User: The target is a DUF1508 domain-containing protein.

Target sequence: MANNKLTLTDTDGDYLEIEESTSPSEGVAFVRASSSGVYLTARQVRQLIDRLEPVAAPPATALDTFNDFPLGQVFQWSDDRSKRVKVSKSHYAVLSAHSGKPSVYEAADQLKDKAADRIKAVS

Starting minibinder: QSFTLTETDLAMIKAALLAAEEEGGDILLEPQPKGAKPPKRDLVLVEEYGADEDSNIVVRRYRRPPPPN

Folding the sequences together gives this model.
């Protein structure tokens, strides 16, 4: 059952372990982690990003908008320098935010259908 | 600790990781139960990702302090 499990450890012995859920009513994945968190190197960060990317490419669509993006899509509205990640039906995270808490923002209704560019995560 | 992750939780973790990759260097990544207060630490809290709408967790990202000079 654990064929898709990824385990990351650091030099202090802390860990993060993530796997796909086999019980979709509970969620889409399970994570086990040290309560103190885990230090990740740049290599481990990329490894985990790649593990979290969808297996299938999203279908090509004629119009890309926040409403149409899948969760986890990196996108950018046309007059905005900041890259963002759709995290829920109504919220996104800003990737380059400085010192802001929280870094997650609600998308204004008028922006949800505004055209935006899909941005590929660097592999 | 063990957490069941929603799609929103995965997206928040992905966002934290992508932001960390753009900064470079090592980071501390800390998934925590929704509503948990950040623990006291001698670390710089960089970002806190908590979308309360459809999430089970909050994700905190800290910067590892530089080595002493």
């Amino acid at each position: 059952m654990a064929n898709n499990k990824l385990t990351l450890t650091d030099t202090d012995g802390d860990y993060l372990e993530i796997e796909e859920s086999t019980s979709p009513s509970e969620g889409v994945a399970f994570v086990r982690a040290s309560s103190s968190g885990v230090y990740l190197t740049a290599r481990q960060v990329r490894q985990l990003i790649d593990r979290l990317e969808p297996v299938a490419a999203p279908p090509a669509t004629a119009l890309d908008t926040f409403n149409d993006f899948p969760l986890g899509q990196v996108f950018q509205w046309s007059d905005d320098r900041s890259k963002r990640v759709k995290v829920s039906k109504s919220h996104y995270a800003v990737l380059s935010a400085h010192s802001g808490k929280p870094s997650v923002y609600e998308a204004a209704d008028q922006l949800k259908d505004k055209a935006a560019d899909r941005i590929k995560a660097v592999s | 600790q063990s957490f069941t992750l929603t799609e929103t939780d995965l997206a928040m973790i992905k966002a934290a990781l992508l932001a960390a990759e753009e900064e470079g260097g090592d980071i501390l990544l800390e998934p925590q139960p929704k509503g948990a207060k950040p623990p006291k630490r001698d670390l710089v809290l960089v970002e806190e990702y908590g979308a309360d709408e459809d999430s089970n967790i909050v994700v905190r990202r800290y910067r590892r302090p530089p080595p002493p000079n």

All structures and outcomes here come from a prediction model, so real binding may differ.

What happens when the binder's glutamate 22 goes to glutamine and isoleucine 27 to glycine?

Expert: The pair is predicted to be harmless, and the parent sequence stays. Helix position 22 only grazes the target either way. Loop residue Gly27 gives up isoleucine's backbone hydrogen bond to target Leu40 and packing on Val45. The pose shifts, and new contacts from binder Leu10 and Ile13 may compensate.

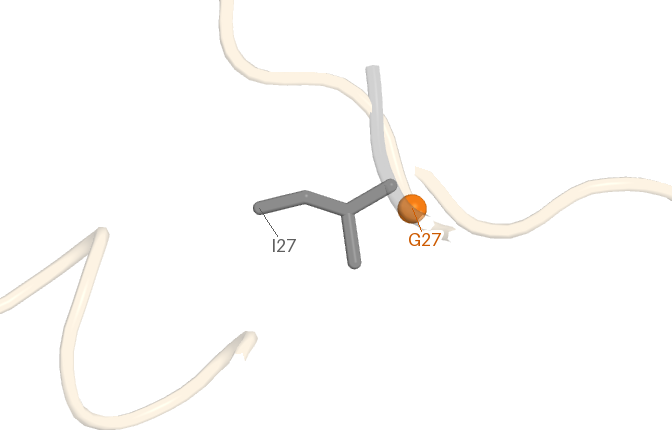
Isoleucine 27 to glycine, with the old binder overlaid on the new pose, the old side chain gray, the new residue orange and no target residue (otherwise blue) near enough to draw. Dashes in these pictures mark polar contacts in a single prediction; some don't hold up in repeat predictions, and the text doesn't count them.

User: Leucine 5 to tyrosine, with glutamate 21 to lysine?

Expert: This is expected to be a far weaker binder. No reliable pose emerges. In the parent sequence, strand residue Leu5 packs against target Ala29 and Val31, where tyrosine may be too bulky. Helix residue Glu21 forms a salt bridge with target Arg46, which lysine would probably repel.

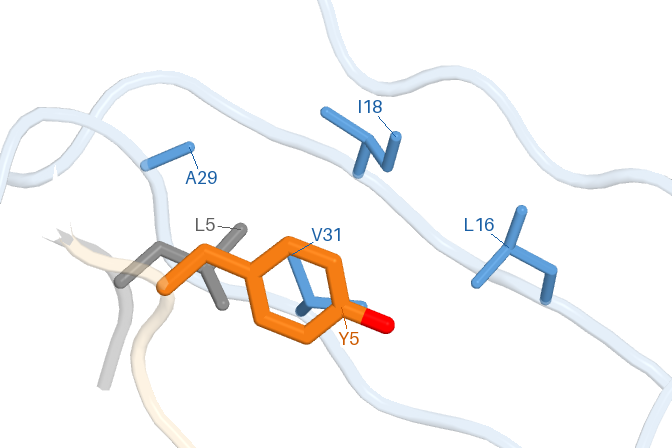
Leucine 5 to tyrosine, beside target Leu16, Ile18, Ala29 and Val31.

User: Leucine 28 to isoleucine and proline 31 to isoleucine?

Expert: The modelled interface improves, making this the parent sequence. In the binder's second strand, Ile28 keeps only target Tyr39 of leucine's partners. Ile31 packs on target Leu16 and forms a backbone hydrogen bond with Val38, plausibly helped by the amide hydrogen that proline lacks. The pose also shifts, so the credit is uncertain.

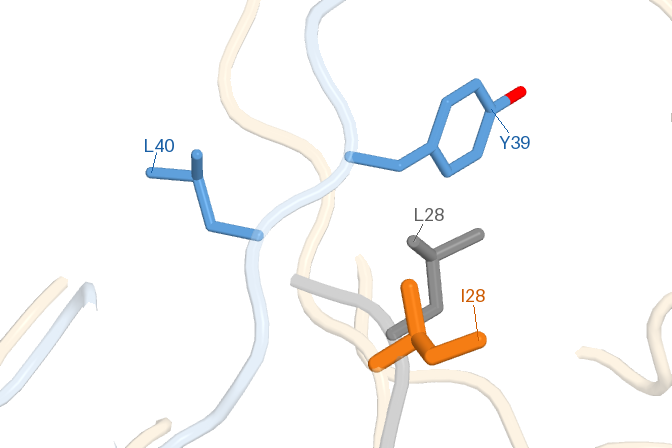
Leucine 28 to isoleucine near target Tyr39 and Leu40, with the old binder overlaid on the new pose.

User: Phenylalanine 3 to tyrosine, plus leucine 18 to glutamate?

Expert: It falls far behind in the prediction. Strand residue Tyr3 preserves the backbone bond and packing with target Val31. In the helix, Leu18 rests on target Leu95 and Ala121, which Glu18 hardly reaches. A charge on this hydrophobic patch is the likelier culprit.

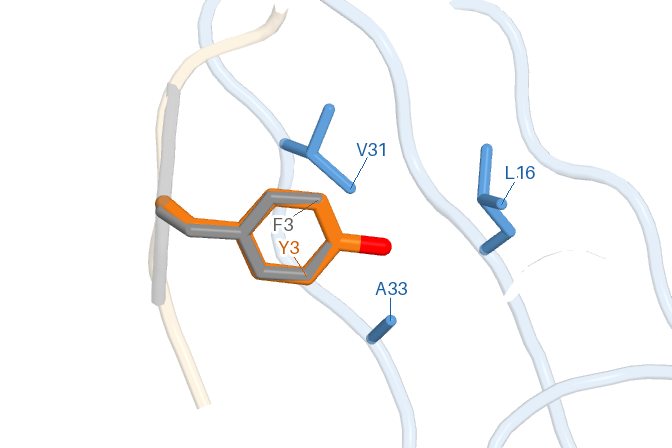
Phenylalanine 3 to tyrosine, near target Leu16, Val31 and Ala33.

User: Glutamine 1 to tryptophan and leucine 18 to tryptophan?

Expert: The variant underperforms in silico. Trp1 keeps its backbone bond to target Ala33 and adds packing on Ser35. Trp18 holds target Leu95 but trades Ala121 for Lys83. Binder Leu10 and Met12 lose contacts, suggesting that the bulk unsettles the helix.

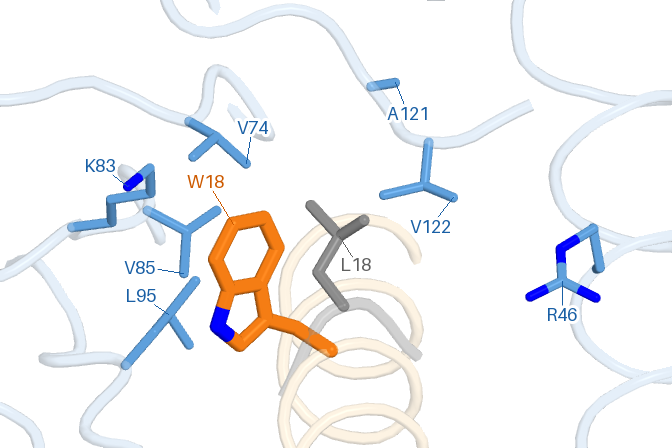
Leucine 18 to tryptophan, among target Lys83, Leu95 and Ala121.

User: What about leucine 18 to phenylalanine with glutamate 48 to glutamine?

Expert: Together they are predicted to be harmful. Phe18 extends leucine's packing to target Val74, Lys83 and Ile119. However, third-strand residue Gln48 loses the backbone bond to target Ser103, and binder Lys14 loses its bond to target Gly72. Those losses may outweigh the extra packing.

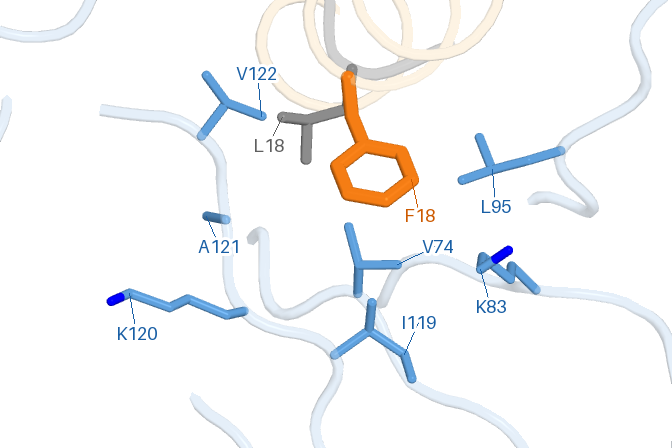
Leucine 18 to phenylalanine, with target Val74, Lys83, Leu95, Ile119 and Ala121.

User: Lysine 14 to arginine and leucine 18 to isoleucine?

Expert: A weaker binder is expected. On the helix, Arg14 keeps the salt bridge to target Glu53 but not lysine's hydrogen bond to the Gly72 backbone. Ile18 retains target Leu95 and loses Ala121. Shape seems to matter even when charge and hydrophobicity are conserved.

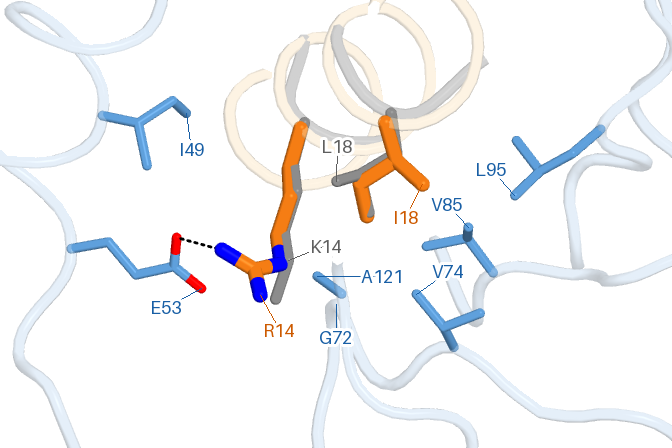
Lysine 14 to arginine and leucine 18 to isoleucine, near target Glu53, Gly72, Leu95 and Ala121.

User: Threonine 8 to valine, with leucine 17 to asparagine?

Expert: The modelled interface deteriorates. Both mutations lie in the helix. Val8 lacks the hydroxyl for threonine's bond to the backbone of target Val87 and packs on Leu71 instead. Leu17 covers target Ala42, Val45 and Arg46, whereas Asn17 sets a polar amide against hydrophobic Val45 and Ile49, probably a poor match.

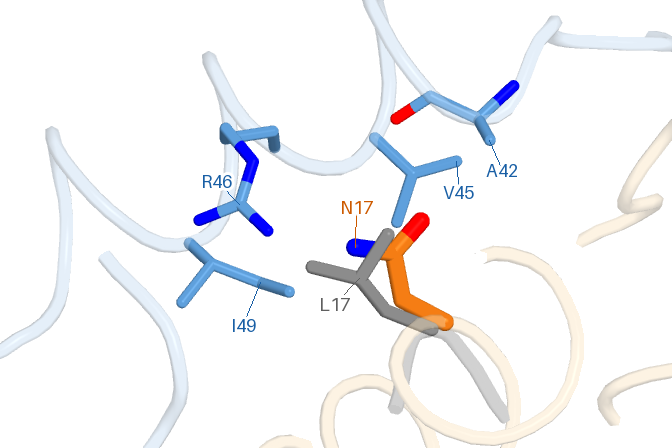
Leucine 17 to asparagine, beside target Ala42, Val45, Arg46 and Ile49.

User: Leucine 17 to threonine and alanine 36 to glutamine?

Expert: This trial comes out behind in the prediction. Thr17 keeps target Val45 but swaps Ala42 and Arg46 for Leu48 and Ile49, perhaps too short to fill leucine's place. In the loop, Gln36 loses alanine's contact with target Ser36.

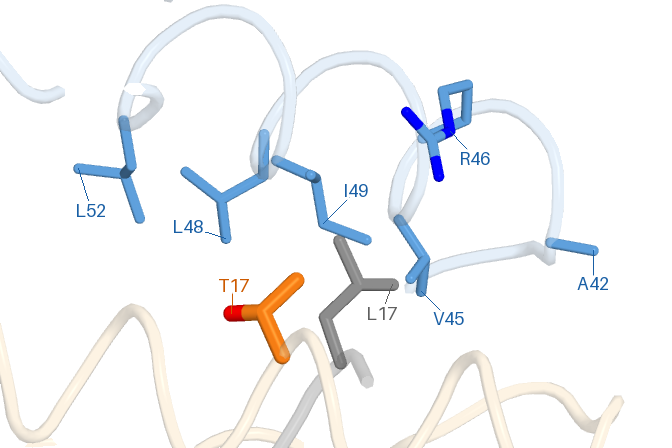
Leucine 17 to threonine, near target Val45, Leu48 and Ile49.

User: Alanine 19 to aspartate, plus leucine 29 to methionine?

Expert: The combination underperforms in silico. Strand residue Met29 keeps leucine's backbone bond to target Leu40 and packing on Val45. Helix residue Asp19 loses alanine's contact with target Leu95, an unlikely partner for a charge, and other helix contacts with target Val85 and Val87 disappear.

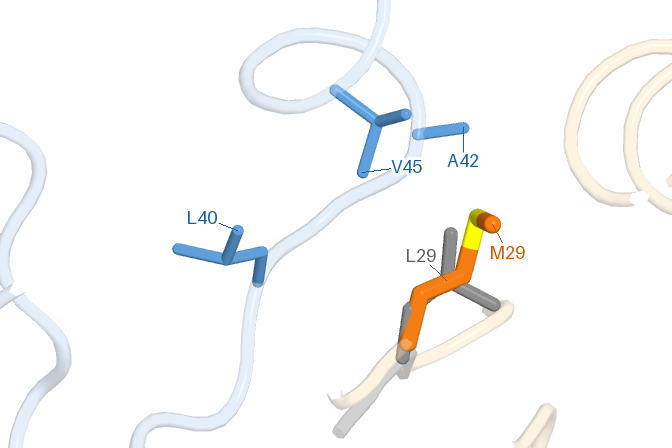
Leucine 29 to methionine, with target Leu40, Ala42 and Val45.

User: Alanine 15 to phenylalanine and leucine 18 to methionine?

Expert: These are predicted to be harmful. Phe15 reaches beyond alanine's partner, target Val85, to Ala93, Val94, Leu95 and Pro102, while Met18 exchanges Ala121 for Val74. Binder Val46 loses its backbone bond to target Gly100, so the ring may crowd the neighboring strand.

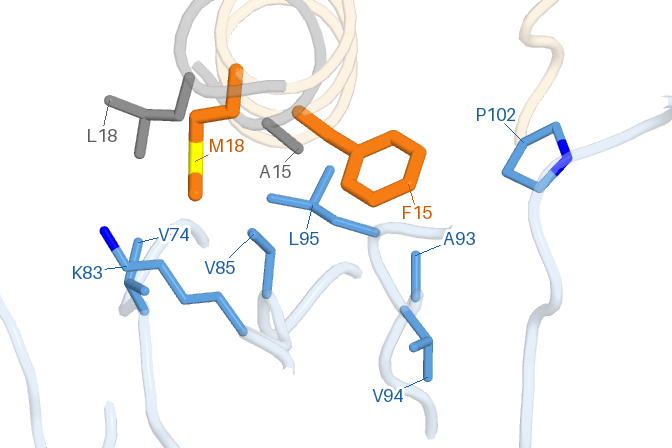
Alanine 15 to phenylalanine and leucine 18 to methionine, near target Val74, Val85, Ala93 and Leu95.

User: Glutamine 1 to leucine, with threonine 4 to asparagine?

Expert: The prediction is essentially unchanged, and the parent sequence stays. Leu1 keeps the bond to target Ala33, which needs only backbone atoms. Asn4 packs on target Glu26, which threonine only brushes. These first-strand side chains appear to matter little.

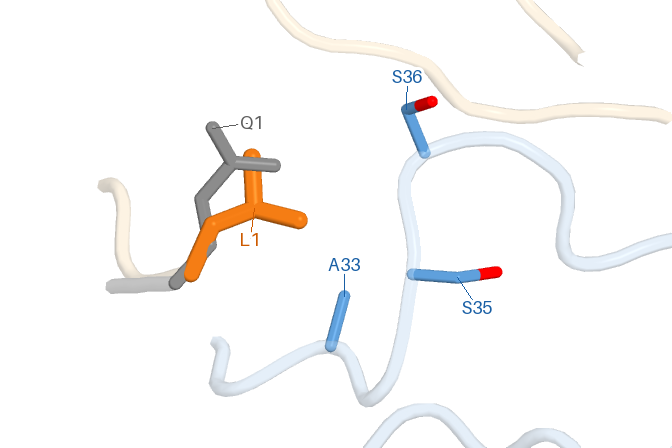
Glutamine 1 to leucine, beside target Ala33, Ser35 and Ser36.

User: Alanine 19 to isoleucine and arginine 61 to valine?

Expert: This is expected to be a weaker binder. Ile19 only skims target Leu95, where alanine packs, perhaps because a branched side chain fits poorly. In the fourth strand, Val61 loses arginine's faint contact with target Ser96, Ala97 and His98.

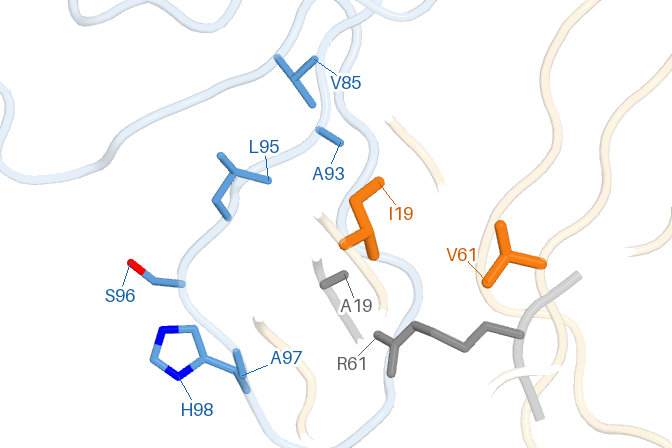
Alanine 19 to isoleucine and arginine 61 to valine, near target Leu95, Ser96, Ala97 and His98.

User: Leucine 10 to alanine, plus leucine 17 to aspartate?

Expert: The modelled interface deteriorates sharply. Helix residue Leu10 packs against target Val28, Ile49 and Leu52, a patch Ala10 scarcely reaches. Asp17 leaves target Ala42 and Arg46 and puts a charge against Val45 and Ile49. Both mutations probably weaken the hydrophobic center of the interface.

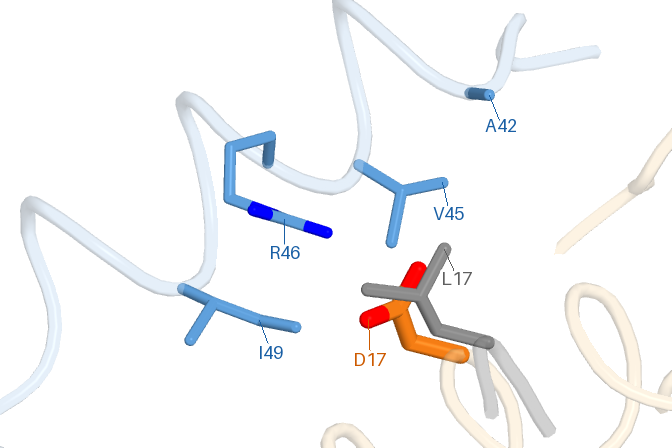
Leucine 17 to aspartate, among target Ala42, Val45, Arg46 and Ile49.

User: Alanine 11 to phenylalanine and leucine 29 to threonine?

Expert: The design comes out behind in the prediction. Phe11 keeps target Val87 and adds Leu71 and Gly72, while Thr29 retains leucine's contacts with Leu40 and Val45. Binder Leu10 loses target Val28 and Ile49, so the ring may displace the helix.

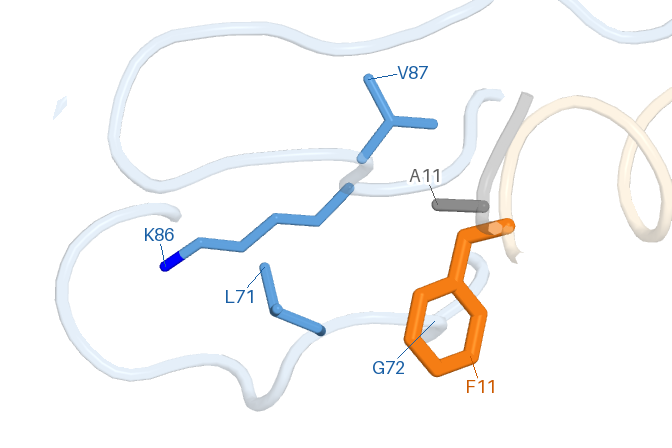
Alanine 11 to phenylalanine, with target Leu71, Gly72, Lys86 and Val87.

User: Leucine 29 to phenylalanine, with glutamate 47 to serine?

Expert: This outperforms the parent sequence in silico and replaces it. Phe29 keeps the backbone bond to target Leu40 and broadens its packing from Val45 to Leu40, Thr41 and Ala42. Third-strand Ser47 trades glutamate's packing and bonds around target His98 for a hydrogen bond to Ser103. The ring plausibly fills spare room, though either mutation could be responsible.

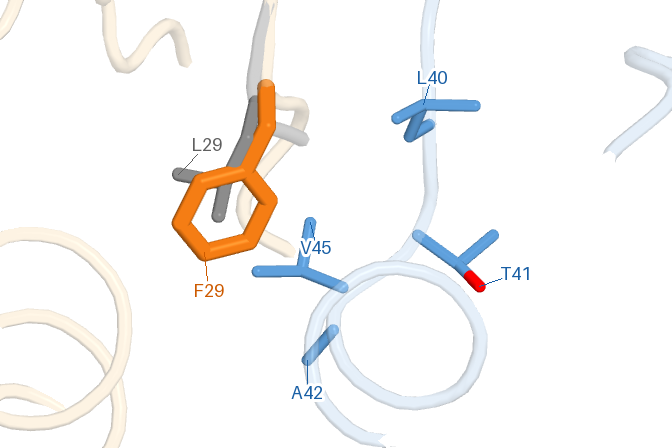
Leucine 29 to phenylalanine, against target Leu40, Thr41, Ala42 and Val45.

User: Proline 38 to lysine and glutamate 48 to arginine?

Expert: The pair is predicted to be harmful. Loop position 38 has no lasting target contact either way, and Arg48 still hydrogen bonds with target Ser103. The pose shifts, taking binder Leu10 off target Ile49 and Leu52, but the local contacts do not explain why.

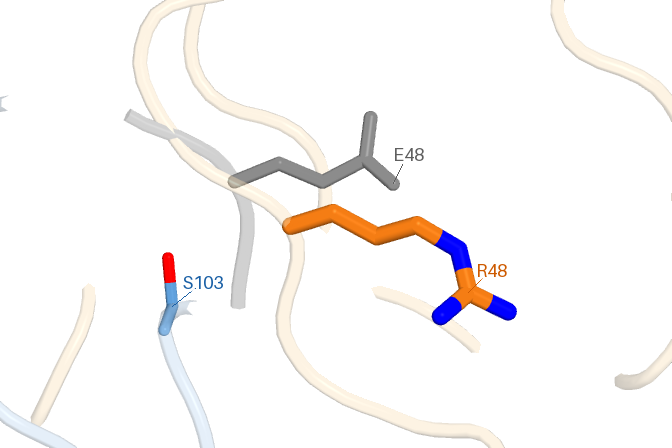
Glutamate 48 to arginine, beside target Ser103.

User: Threonine 8 to isoleucine and arginine 41 to leucine?

Expert: A much weaker binder is expected. Ile8 still packs on target Val87 but, like valine, cannot bond to its backbone. Loop residue Leu41 loses arginine's packing on target Tyr39. Bonds from binder Lys14 and Ser47 also vanish, suggesting a wider loosening.

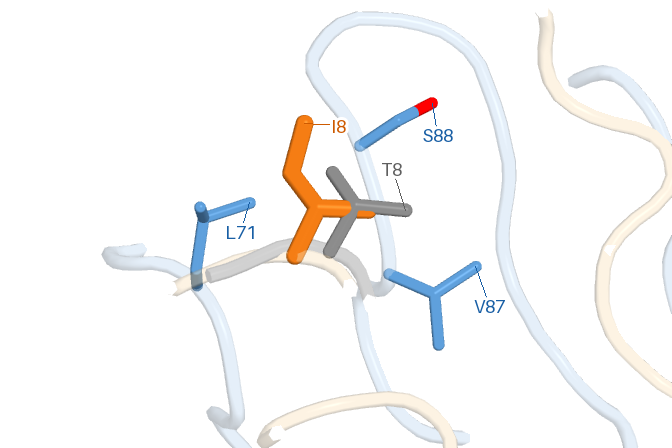
Threonine 8 to isoleucine, near target Leu71, Val87 and Ser88.

User: Which design is best overall, and what does this target want?

Expert: The best carries leucine 28 to isoleucine, leucine 29 to phenylalanine, proline 31 to isoleucine and glutamate 47 to serine. It comes out far ahead of the start in the prediction, with a confidently modelled interface.

Final sequence: QSFTLTETDLAMIKAALLAAEEEGGDIIFEIQPKGAKPPKRDLVLVSEYGADEDSNIVVRRYRRPPPPN

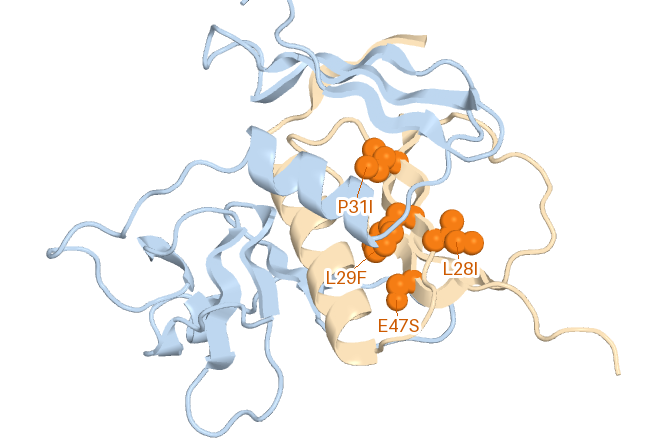
The final complex, with the target pale blue, the binder pale orange and the changed side chains as orange spheres.

Mutations always come in pairs here, so single-position preferences are inferences. The predictions favor a helix with Leu10 on target Val28, Ile49 and Leu52, Leu17 on Val45, and Leu18 on Leu95, with small alanines at 11, 15 and 19. Its polar anchors are Thr8 to the target's Val87 backbone, Lys14 to Glu53 and Gly72, and Glu21 to Arg46.

Around the helix, they favor strands that pair with the target's backbone: Phe3 and Leu5 along target Val31 and Ala29, aromatic Phe29 and hydrophobic Ile31 at Leu40, and Ser47 and Glu48 at Ser103. Binder Ile28 and Arg41 cover target Tyr39, while positions 1 and 4 look tolerant.

They disfavor polar or charged replacements for the helix leucines, larger residues at its alanines and loss of the Thr8 hydroxyl. Even hydrophobic substitutes for Leu18 appear only in designs that come out behind.